Target, a single-stranded DNA-binding protein from Flavobacterium (possibly one domain of it): MEIIGRLTADSTVKTIGENRQVLNFSIAMNDSYKPKDGEKKEVTTYVDCSFWRDAKRAQWLKKGAMVQLTGRIGLNAYIDREGNAVARLTFHVNEINILVFAKKEGQPIAVREGMNFVPDVSELPTEDLPF

Starting nanobody, numbered sequentially along the chain rather than by an antibody scheme: QVQLQESGGGLVQPGGSLRLSCAASGSIDSLSNVGWYRQPPGKQREWVATITSSGRPFYADSVKGRFAISRDNAKNTVYLQMNDLKPEDTAVYYCNAMTYDYASWGQGTQVTVSS

A model of the two together, with the target as the first chain:
């Protein structure tokens, strides 16, 4: 399966156990349609992505970068702390193809971006299922 | 590994056309994507268009319908056809080739749109 979208924030790298790393990021997939009797509407779908094969890819995966991903779609459903049902689309990434560099990082200097690999700060930890 | 050279820039009047070329020293069939970026005077570099190794094009909203990206693998060259040029299209245009391991940039070519 193939999906295309833009990163909503800089990717993060998390170490699990001794030497296993996962590259985490979310993409926004934008679409639009025009109802027969209305104005054009825009639809955005968010997908939470994980990539286990190469954490070095994080240097290119910055907010606003456009990526083409191959892999497997999934669904994570749970009850949050307030008792609300929550569902999040997930994507287990097999291959990453960067179509557009992030506007700020159009140059290949992502080594400084190692400082940007802080733990995921996007939302409250309740969405993560860490150990 | 891959070296890139842009050409085709110049001075053109509003409403005019230019075709930029990005020639690669290696085979661009081995490249994932080739993109065009531009840096307007006093502004940050911005994305213009990308063509994938399979020839699928993508465009920034500001150039859709006016610019067309294409590739000729036999010549190891990617083109940017720019039509209906406007003063805000004035910039240095850079091509970029992206692989799994690195990105290569050209030297840039100046495009100036003025009356």
């Amino acid at each position: 399966m193939e999906i295309i979208g833009r990163l909503t924030a800089d990717s993060t790298v998390k170490t699990i156990g001794e030497n296993r790393q996962v590259l985490n990021f979310s993409i926004a997939m934008n679409d639009s349609y025009k109802p027969k009797d209305g104005e054009k509407k825009e639809v955005t779908t968010y997908v939470d992505c994980s990539f286990w094969r190469d954490a070095k890819r994080a240097q290119w995966l910055k907010k606003g970068a456009m990526v083409q991903l191959t892999g497997r779609i999934g669904l994570n459903a749970y009850i949050d702390r307030e008792g609300n049902a929550v569902a999040r689309l997930t994507f287990h990434v097999n291959e990453i193809n960067i179509l557009v560099f992030a506007k700020k990082e159009g140059q290949p200097i992502a080594v400084r971006e190692g400082m940007n690999f802080v733990p995921d700060v996007s939302e409250l930890p309740t969405e993560d299922l860490p150990f | 590994q891959v070296q890139l050279q842009e050409s085709g820039g110049g001075l053109v009047q509003p409403g005019g056309s230019l075709r930029l070329s990005c020639a690669a020293s290696g085979s661009i069939d081995s490249l994932s994507n080739v993109g065009w970026y531009r840096q307007p005077p006093g502004k940050q570099r911005e994305w213009v268009a990308t063509i994938t190794s399979s020839g699928r094009p993508f465009y920034a909203d500001s150039v859709k319908g006016r610019f067309a990206i294409s590739r000729d693998n036999a010549k190891n060259t990617v083109y940017l056809q720019m039509n209906d040029l406007k003063p805000e299209d004035t910039a240095v245009y850079y091509c970029n080739a992206m692989t799994y391991d690195y990105a290569s940039w050209g030297q840039g070519t100046q495009v100036t749109v003025s009356s």

The site comprised target strand residues E2, I4, M66, Q68 and N97 to V100, loop residues F101 and K103, and W60 in a helix. In the starting design, binder N33 and T50 hydrogen-bonded to the backbone of target I98 and L99, and binder R56 formed a salt bridge with target E2. Binder W47 and F58 covered hydrophobic strand residues, while M98 and A103 of CDR3 lay against target F101.

All structures and changes in binding described here were computed, and none was measured. Each variant was built on and compared with the baseline, the best design up to that point.

## Variant 1: N33Y/R56N/Y100M/Y102W

This variant ranked far worse than the starting design and was discarded. No reliable binding pose emerged, so its contacts could not be described. The substitutions removed the CDR1 asparagine that bonded to target N97 and I98 and the CDR2 arginine that paired with target E2, but no single change could be blamed.

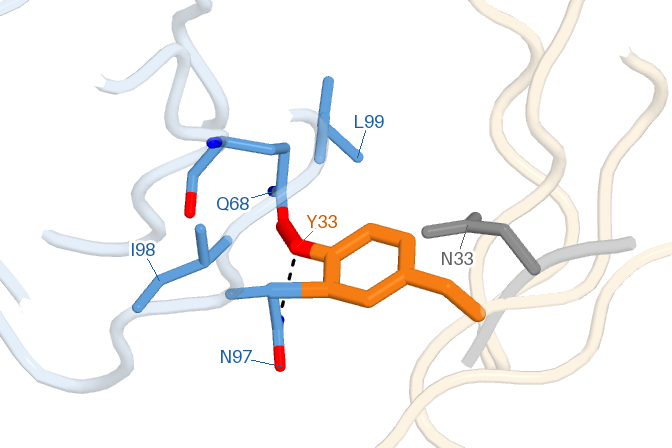
N33Y is shown near target Q68, N97, I98 and L99, with the old side chain gray, the new one orange and target residues blue. The close-ups each come from a single predicted structure, whose polar contacts are dashed; only those that persist from model to model count as bonds in the text.

## Variant 2: A103L

A103L, in CDR3, was predicted to be strongly beneficial and became the baseline. Alanine had reached only target F101, whereas leucine packed against both F101 and W60. The pose shifted, and binder M98 also gained contact with W60. The larger nonpolar side chain probably buried more of these aromatic rings.

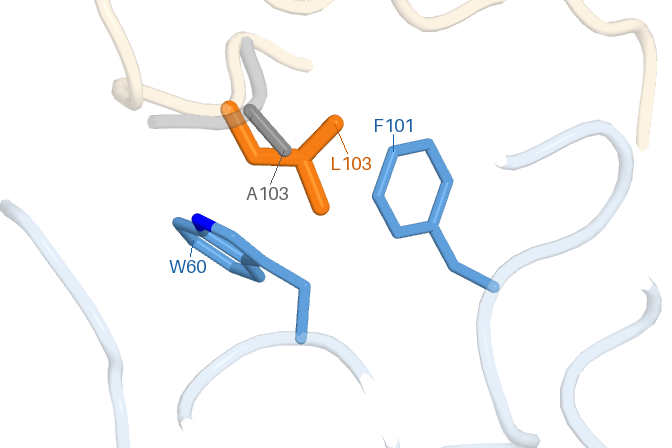
A103L is shown with target W60 and F101, the old binder overlaid on the new pose.

## Variant 3: N33R

With N33R, the nanobody was predicted to bind more weakly, and asparagine was retained. Arginine kept a hydrogen bond to the target I98 backbone and reached F101, but lost the bond to target N97. The accompanying change of pose suggested that a long, charged side chain fitted poorly beside this strand.

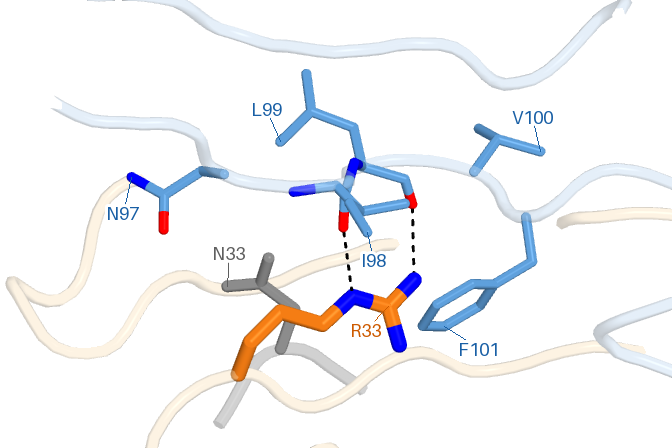
N33R is shown with target N97 through F101.

## Variant 4: L103E

L103E ranked far worse, so leucine stayed. Glutamate still touched target F101 but no longer W60. In the altered pose, binder M98 also left W60 and framework Y37 lost its hydrogen bond to the target F101 backbone, although binder Y100 gained contact with target R57. A carboxylate is costly to strip of water, which probably made it a poor partner for this hydrophobic patch.

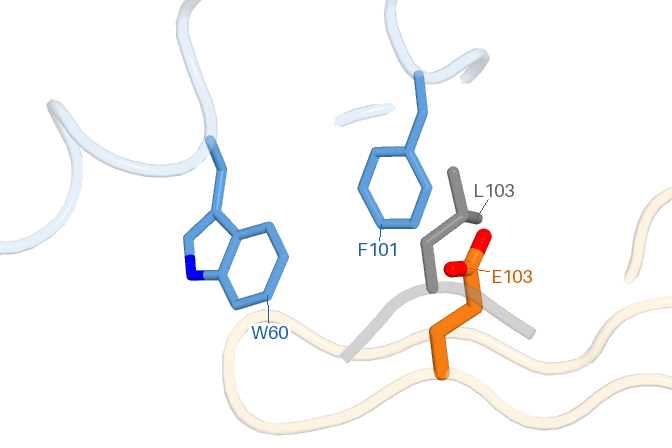
L103E is shown with target W60 and F101.

## Variant 5: N33T/Y102E

N33T/Y102E was predicted to bind more tightly and was carried forward. The pose moved, and T33 bonded to target N97 without asparagine's additional bond to the I98 backbone. In CDR3, Y102 had only grazed target W60, and E102 made no persistent contact. These contacts did not explain the gain, and neither substitution was tested alone.

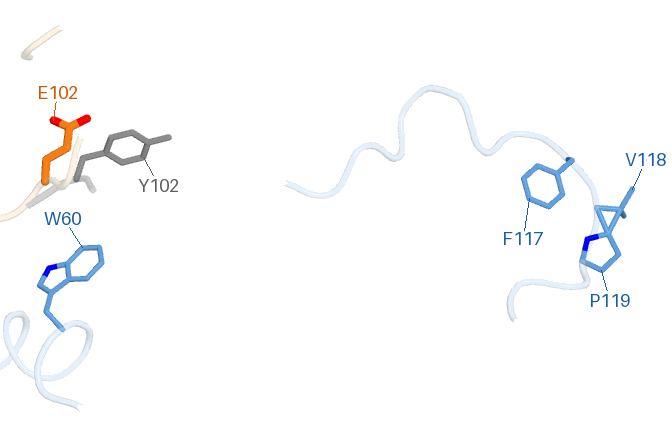
Y102E is shown near target W60, F117, V118 and P119.

## Variant 6: T50V

T50V, in CDR2, was predicted to be deleterious and was rejected. Valine resembles threonine in shape and still packed against target L99, but it lacks the hydroxyl needed to bond to that residue's backbone. As the pose shifted, hydrogen bonds from binder T33 to target N97, and from framework R45 to the backbone of target E105 and G106, also disappeared. The hydroxyl probably helped position the nanobody on the strand.

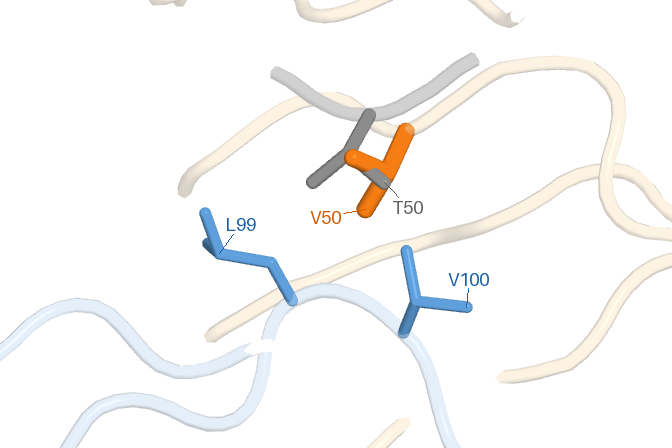
T50V is shown with target L99 and V100.

## Variant 7: M98F

The CDR3 substitution M98F was predicted to be neutral, leaving the baseline unchanged. Phenylalanine packed against target W60 and F101, as methionine had, and also reached target I98. Elsewhere, binder R45 lost its bond to the target E105 backbone. The patch apparently accepted either a flexible or an aromatic hydrophobic residue here.

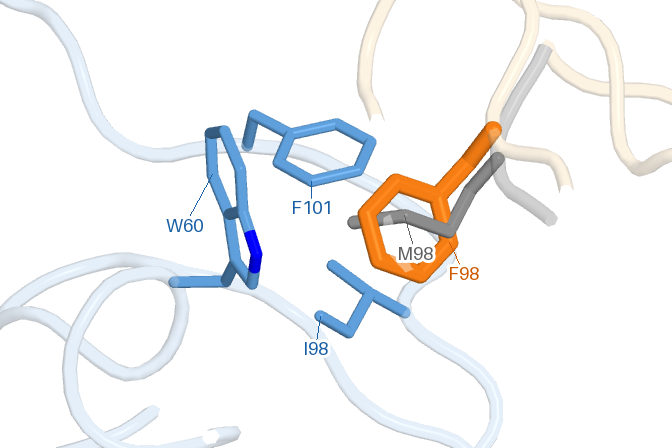
M98F is shown with target W60, I98 and F101.

## Variant 8: F58Y/D101N

F58Y/D101N ranked worse and was not kept. In CDR2, tyrosine packed against target I4 and L99 just as phenylalanine had, with no hydrogen bond for its added hydroxyl. In CDR3, N101 brushed target Q59 and W60, where aspartate had brushed only W60. The pose changed and binder T33 lost its bond to target N97, but the cost could not be assigned to either substitution.

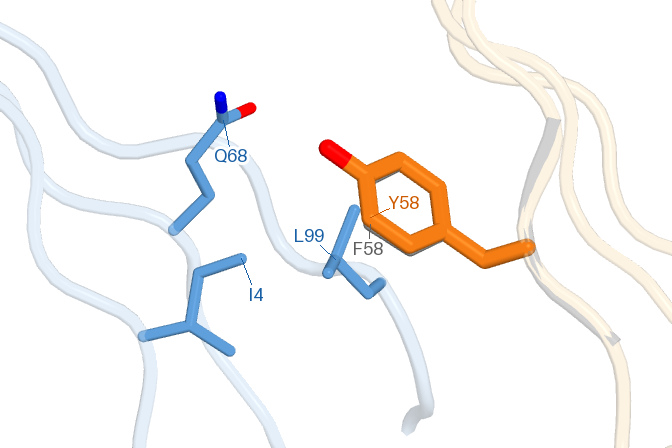
F58Y is shown with target I4, Q68 and L99, the old binder overlaid on the new pose.

## Variant 9: Y100E

Y100E ranked about level with the baseline and was not adopted. This CDR3 tyrosine had made only marginal contact with target R57, and glutamate formed no lasting interaction despite its complementary charge. The pose shifted and binder R45 lost its bond to target E105. Position 100 seemed to contribute little in this design.

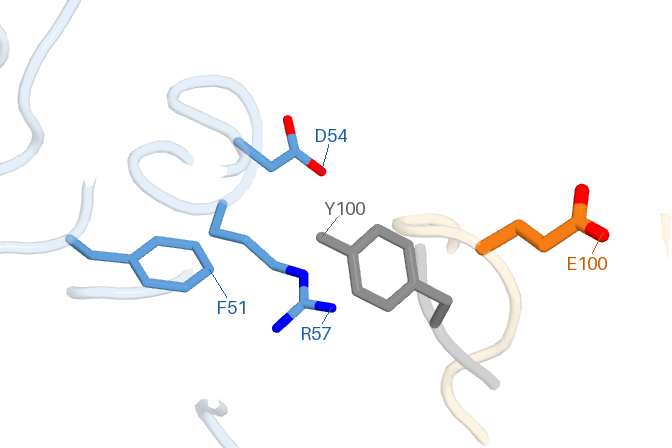
Y100E is shown near target F51, D54 and R57.

## Variant 10: M98S/Y100R/D101T/L103N

This set of CDR3 substitutions was predicted to bind much more weakly and was discarded. In the new pose, S98 left target W60 and only skimmed I98 and F101, while N103 placed a polar amide against W60 and F101. Binder R100 gained a salt bridge to target E95 and a backbone hydrogen bond with R57, but approached the like-charged target R53. Binder T101 made no stable contact. Lost hydrophobic packing was a plausible cause, although it was not isolated.

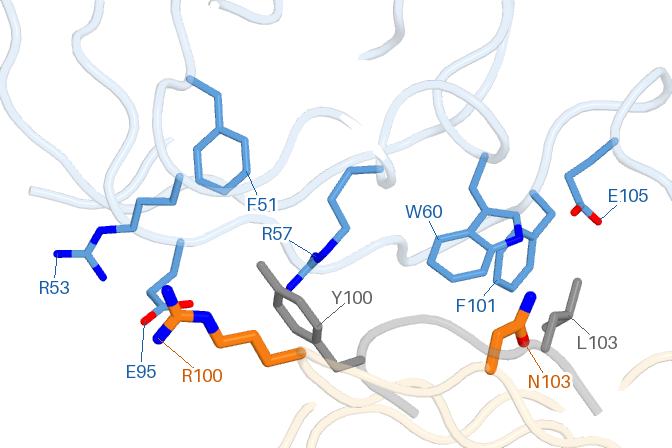
L103N and Y100R are shown with target F51, R53, R57, W60, E95, F101 and E105.

## Variant 11: L31F/S32I/T33N/M98L

Together, these substitutions were predicted to be deleterious, and the baseline stood. CDR1 positions 31 and 32 had no consistent target contact before or after. The restored N33 bonded to the target I98 backbone instead of N97, and L98 preserved the packing on target W60 and F101. The pose moved, but the contacts offered no clear explanation.

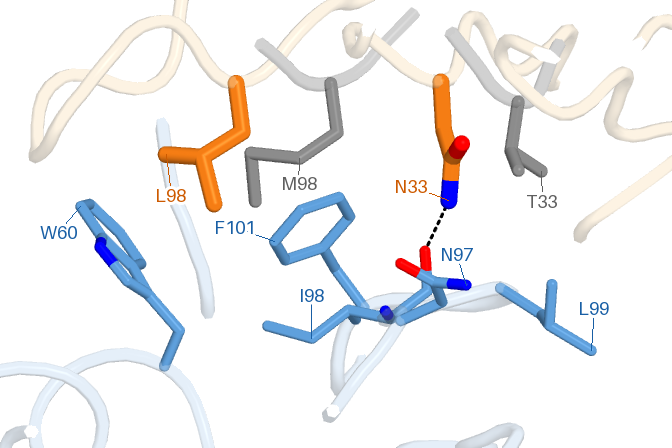
M98L and T33N are shown with target W60, N97, I98, L99 and F101.

## Variant 12: T33I/R56A/Y100R/D101E

This combination ranked far below the baseline and was dropped. The pose changed, and I33 packed against target N97 without threonine's hydrogen bond. R56A removed the salt bridge to target E2, and binder R100 found no steady partner. Binder E101 paired with target K56 but lay close to the like-charged D54. The new ion pair probably did not repay the polar interactions lost.

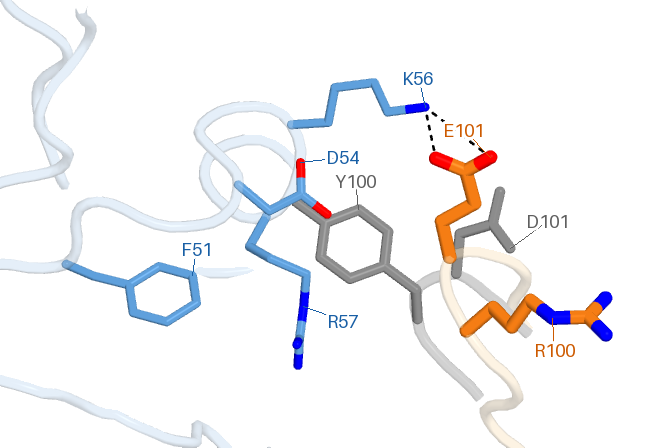
D101E and Y100R are shown with target F51, D54, K56 and R57.

## Variant 13: F58Y/L103T

Much weaker binding was predicted for F58Y/L103T, which was rejected. Y58 still lay against target I4 and L99, T103 still met target W60 and F101, and binder M98 gained contact with target I98 as the pose shifted. The smaller, more polar threonine may have covered the aromatic patch less well, consistent with the glutamate result. However, F58Y had also appeared in a lower-ranked variant and could have contributed.

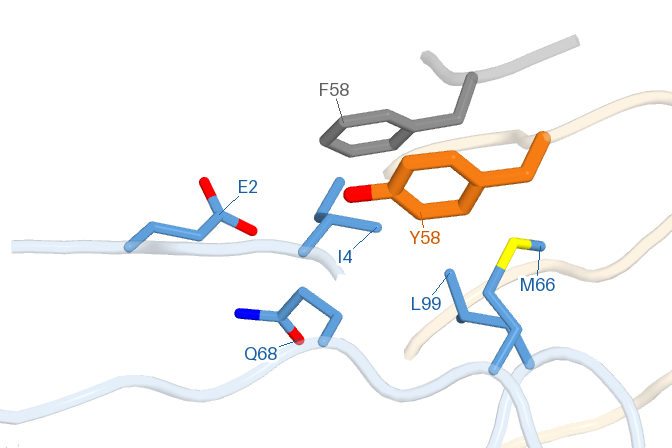
F58Y is shown with target E2, I4, M66, Q68 and L99.

## Variant 14: I28V/S32K/T52L/M98F

These substitutions were predicted to be beneficial and gave a new baseline. CDR1 positions 28 and 32 remained without stable contacts, and F98 kept the packing on target W60 and F101. In CDR2, L52 packed against target N97, where threonine had only grazed Q68, N97 and L99. The pose shifted, breaking the bonds from binder T33 to target N97 and from binder R45 to target E105 and G106. Because M98F alone had been neutral, the added packing at 52 was a plausible but unproven source of the gain.

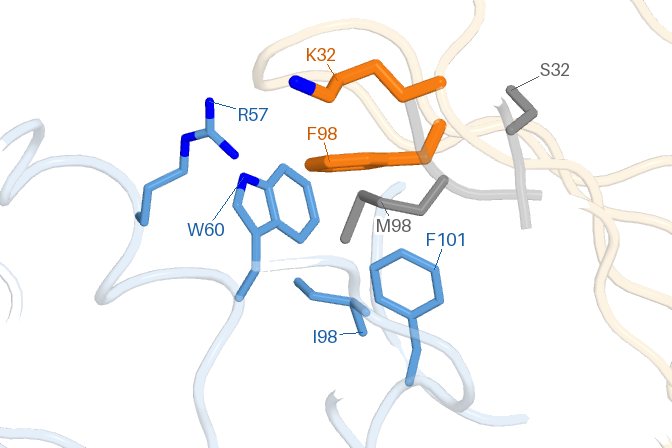
M98F and S32K are shown with target R57, W60, I98 and F101.

## Variant 15: T33S/D101L

No appreciable change in binding was predicted for T33S/D101L, and it was not carried forward. Although the pose moved, serine touched target I98 and F101 as lightly as threonine now did, and L101, like aspartate, only skirted target W60. Both positions appeared peripheral in this baseline.

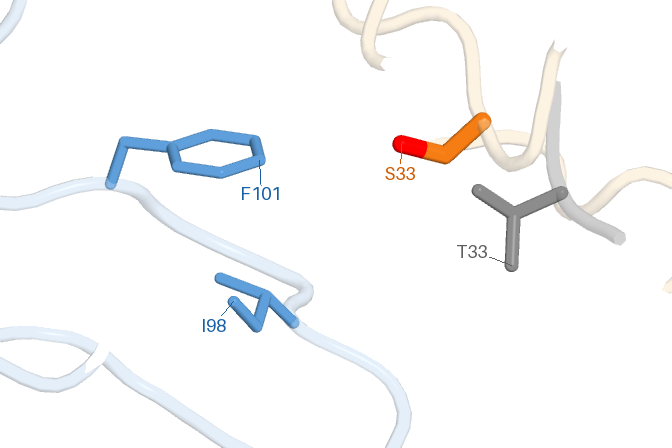
T33S is shown with target I98 and F101.

## Variant 16: T33R

T33R ranked worse, and threonine was kept. Arginine bonded to the backbone of target I98 and L99 and packed against F101. Binder D101 also gained a salt bridge to target R57 and a backbone hydrogen bond with W60. However, the pose shifted and framework W47 lost contact with target M66. As with N33R, accommodating arginine may have cost more than its contacts returned.

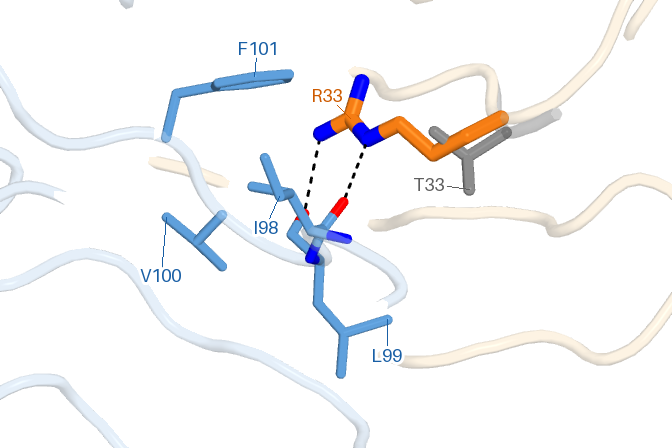
T33R is shown with target I98, L99, V100 and F101.

## What the target wants from a binder

The best design was variant 14, which carried I28V/S32K/N33T/T52L/M98F/Y102E/A103L. It ranked far better than the starting nanobody, and its interface was modelled with confidence.

Final sequence: QVQLQESGGGLVQPGGSLRLSCAASGSVDSLKTVGWYRQPPGKQREWVATILSSGRPFYADSVKGRFAISRDNAKNTVYLQMNDLKPEDTAVYYCNAFTYDELSWGQGTQVTVSS

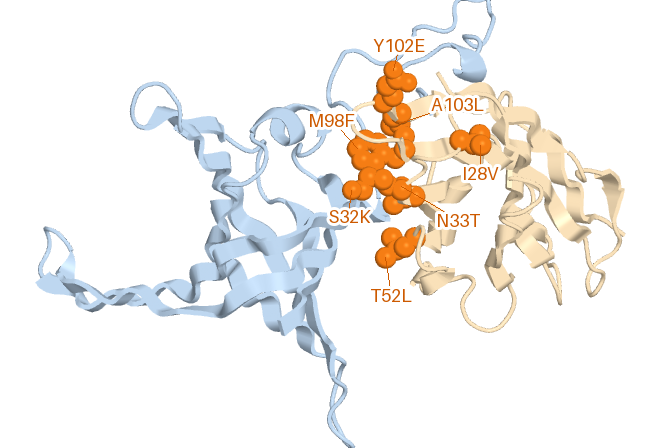
The final complex is shown with the target pale blue, the binder pale orange and side chains differing from the start as orange spheres.

The predictions favored hydrophobic cover for target W60 and F101, with leucine at binder position 103 and methionine or phenylalanine at 98. Along the target strand, they favored a hydroxyl at binder position 50 to bond to the L99 backbone, and a small polar residue at 33. The best design also had L52 against target N97, F58 against target L99 and R56 paired with target E2, although none of these positions was varied alone.

The unchanged framework completed the interface. Binder W47 packed against target M66 and V100 and bonded to the L99 backbone, while binder Y37 and R45 hydrogen-bonded to target F101 and K103.

The predictions disfavored glutamate at binder position 103, arginine at 33 and loss of the hydroxyl at 50. Other polar residues at 103, tyrosine at 58 and removal of R56 appeared only in combinations, all of which ranked worse. Binder positions 100 and 101 tolerated some change, but new salt bridges there never accompanied a predicted improvement.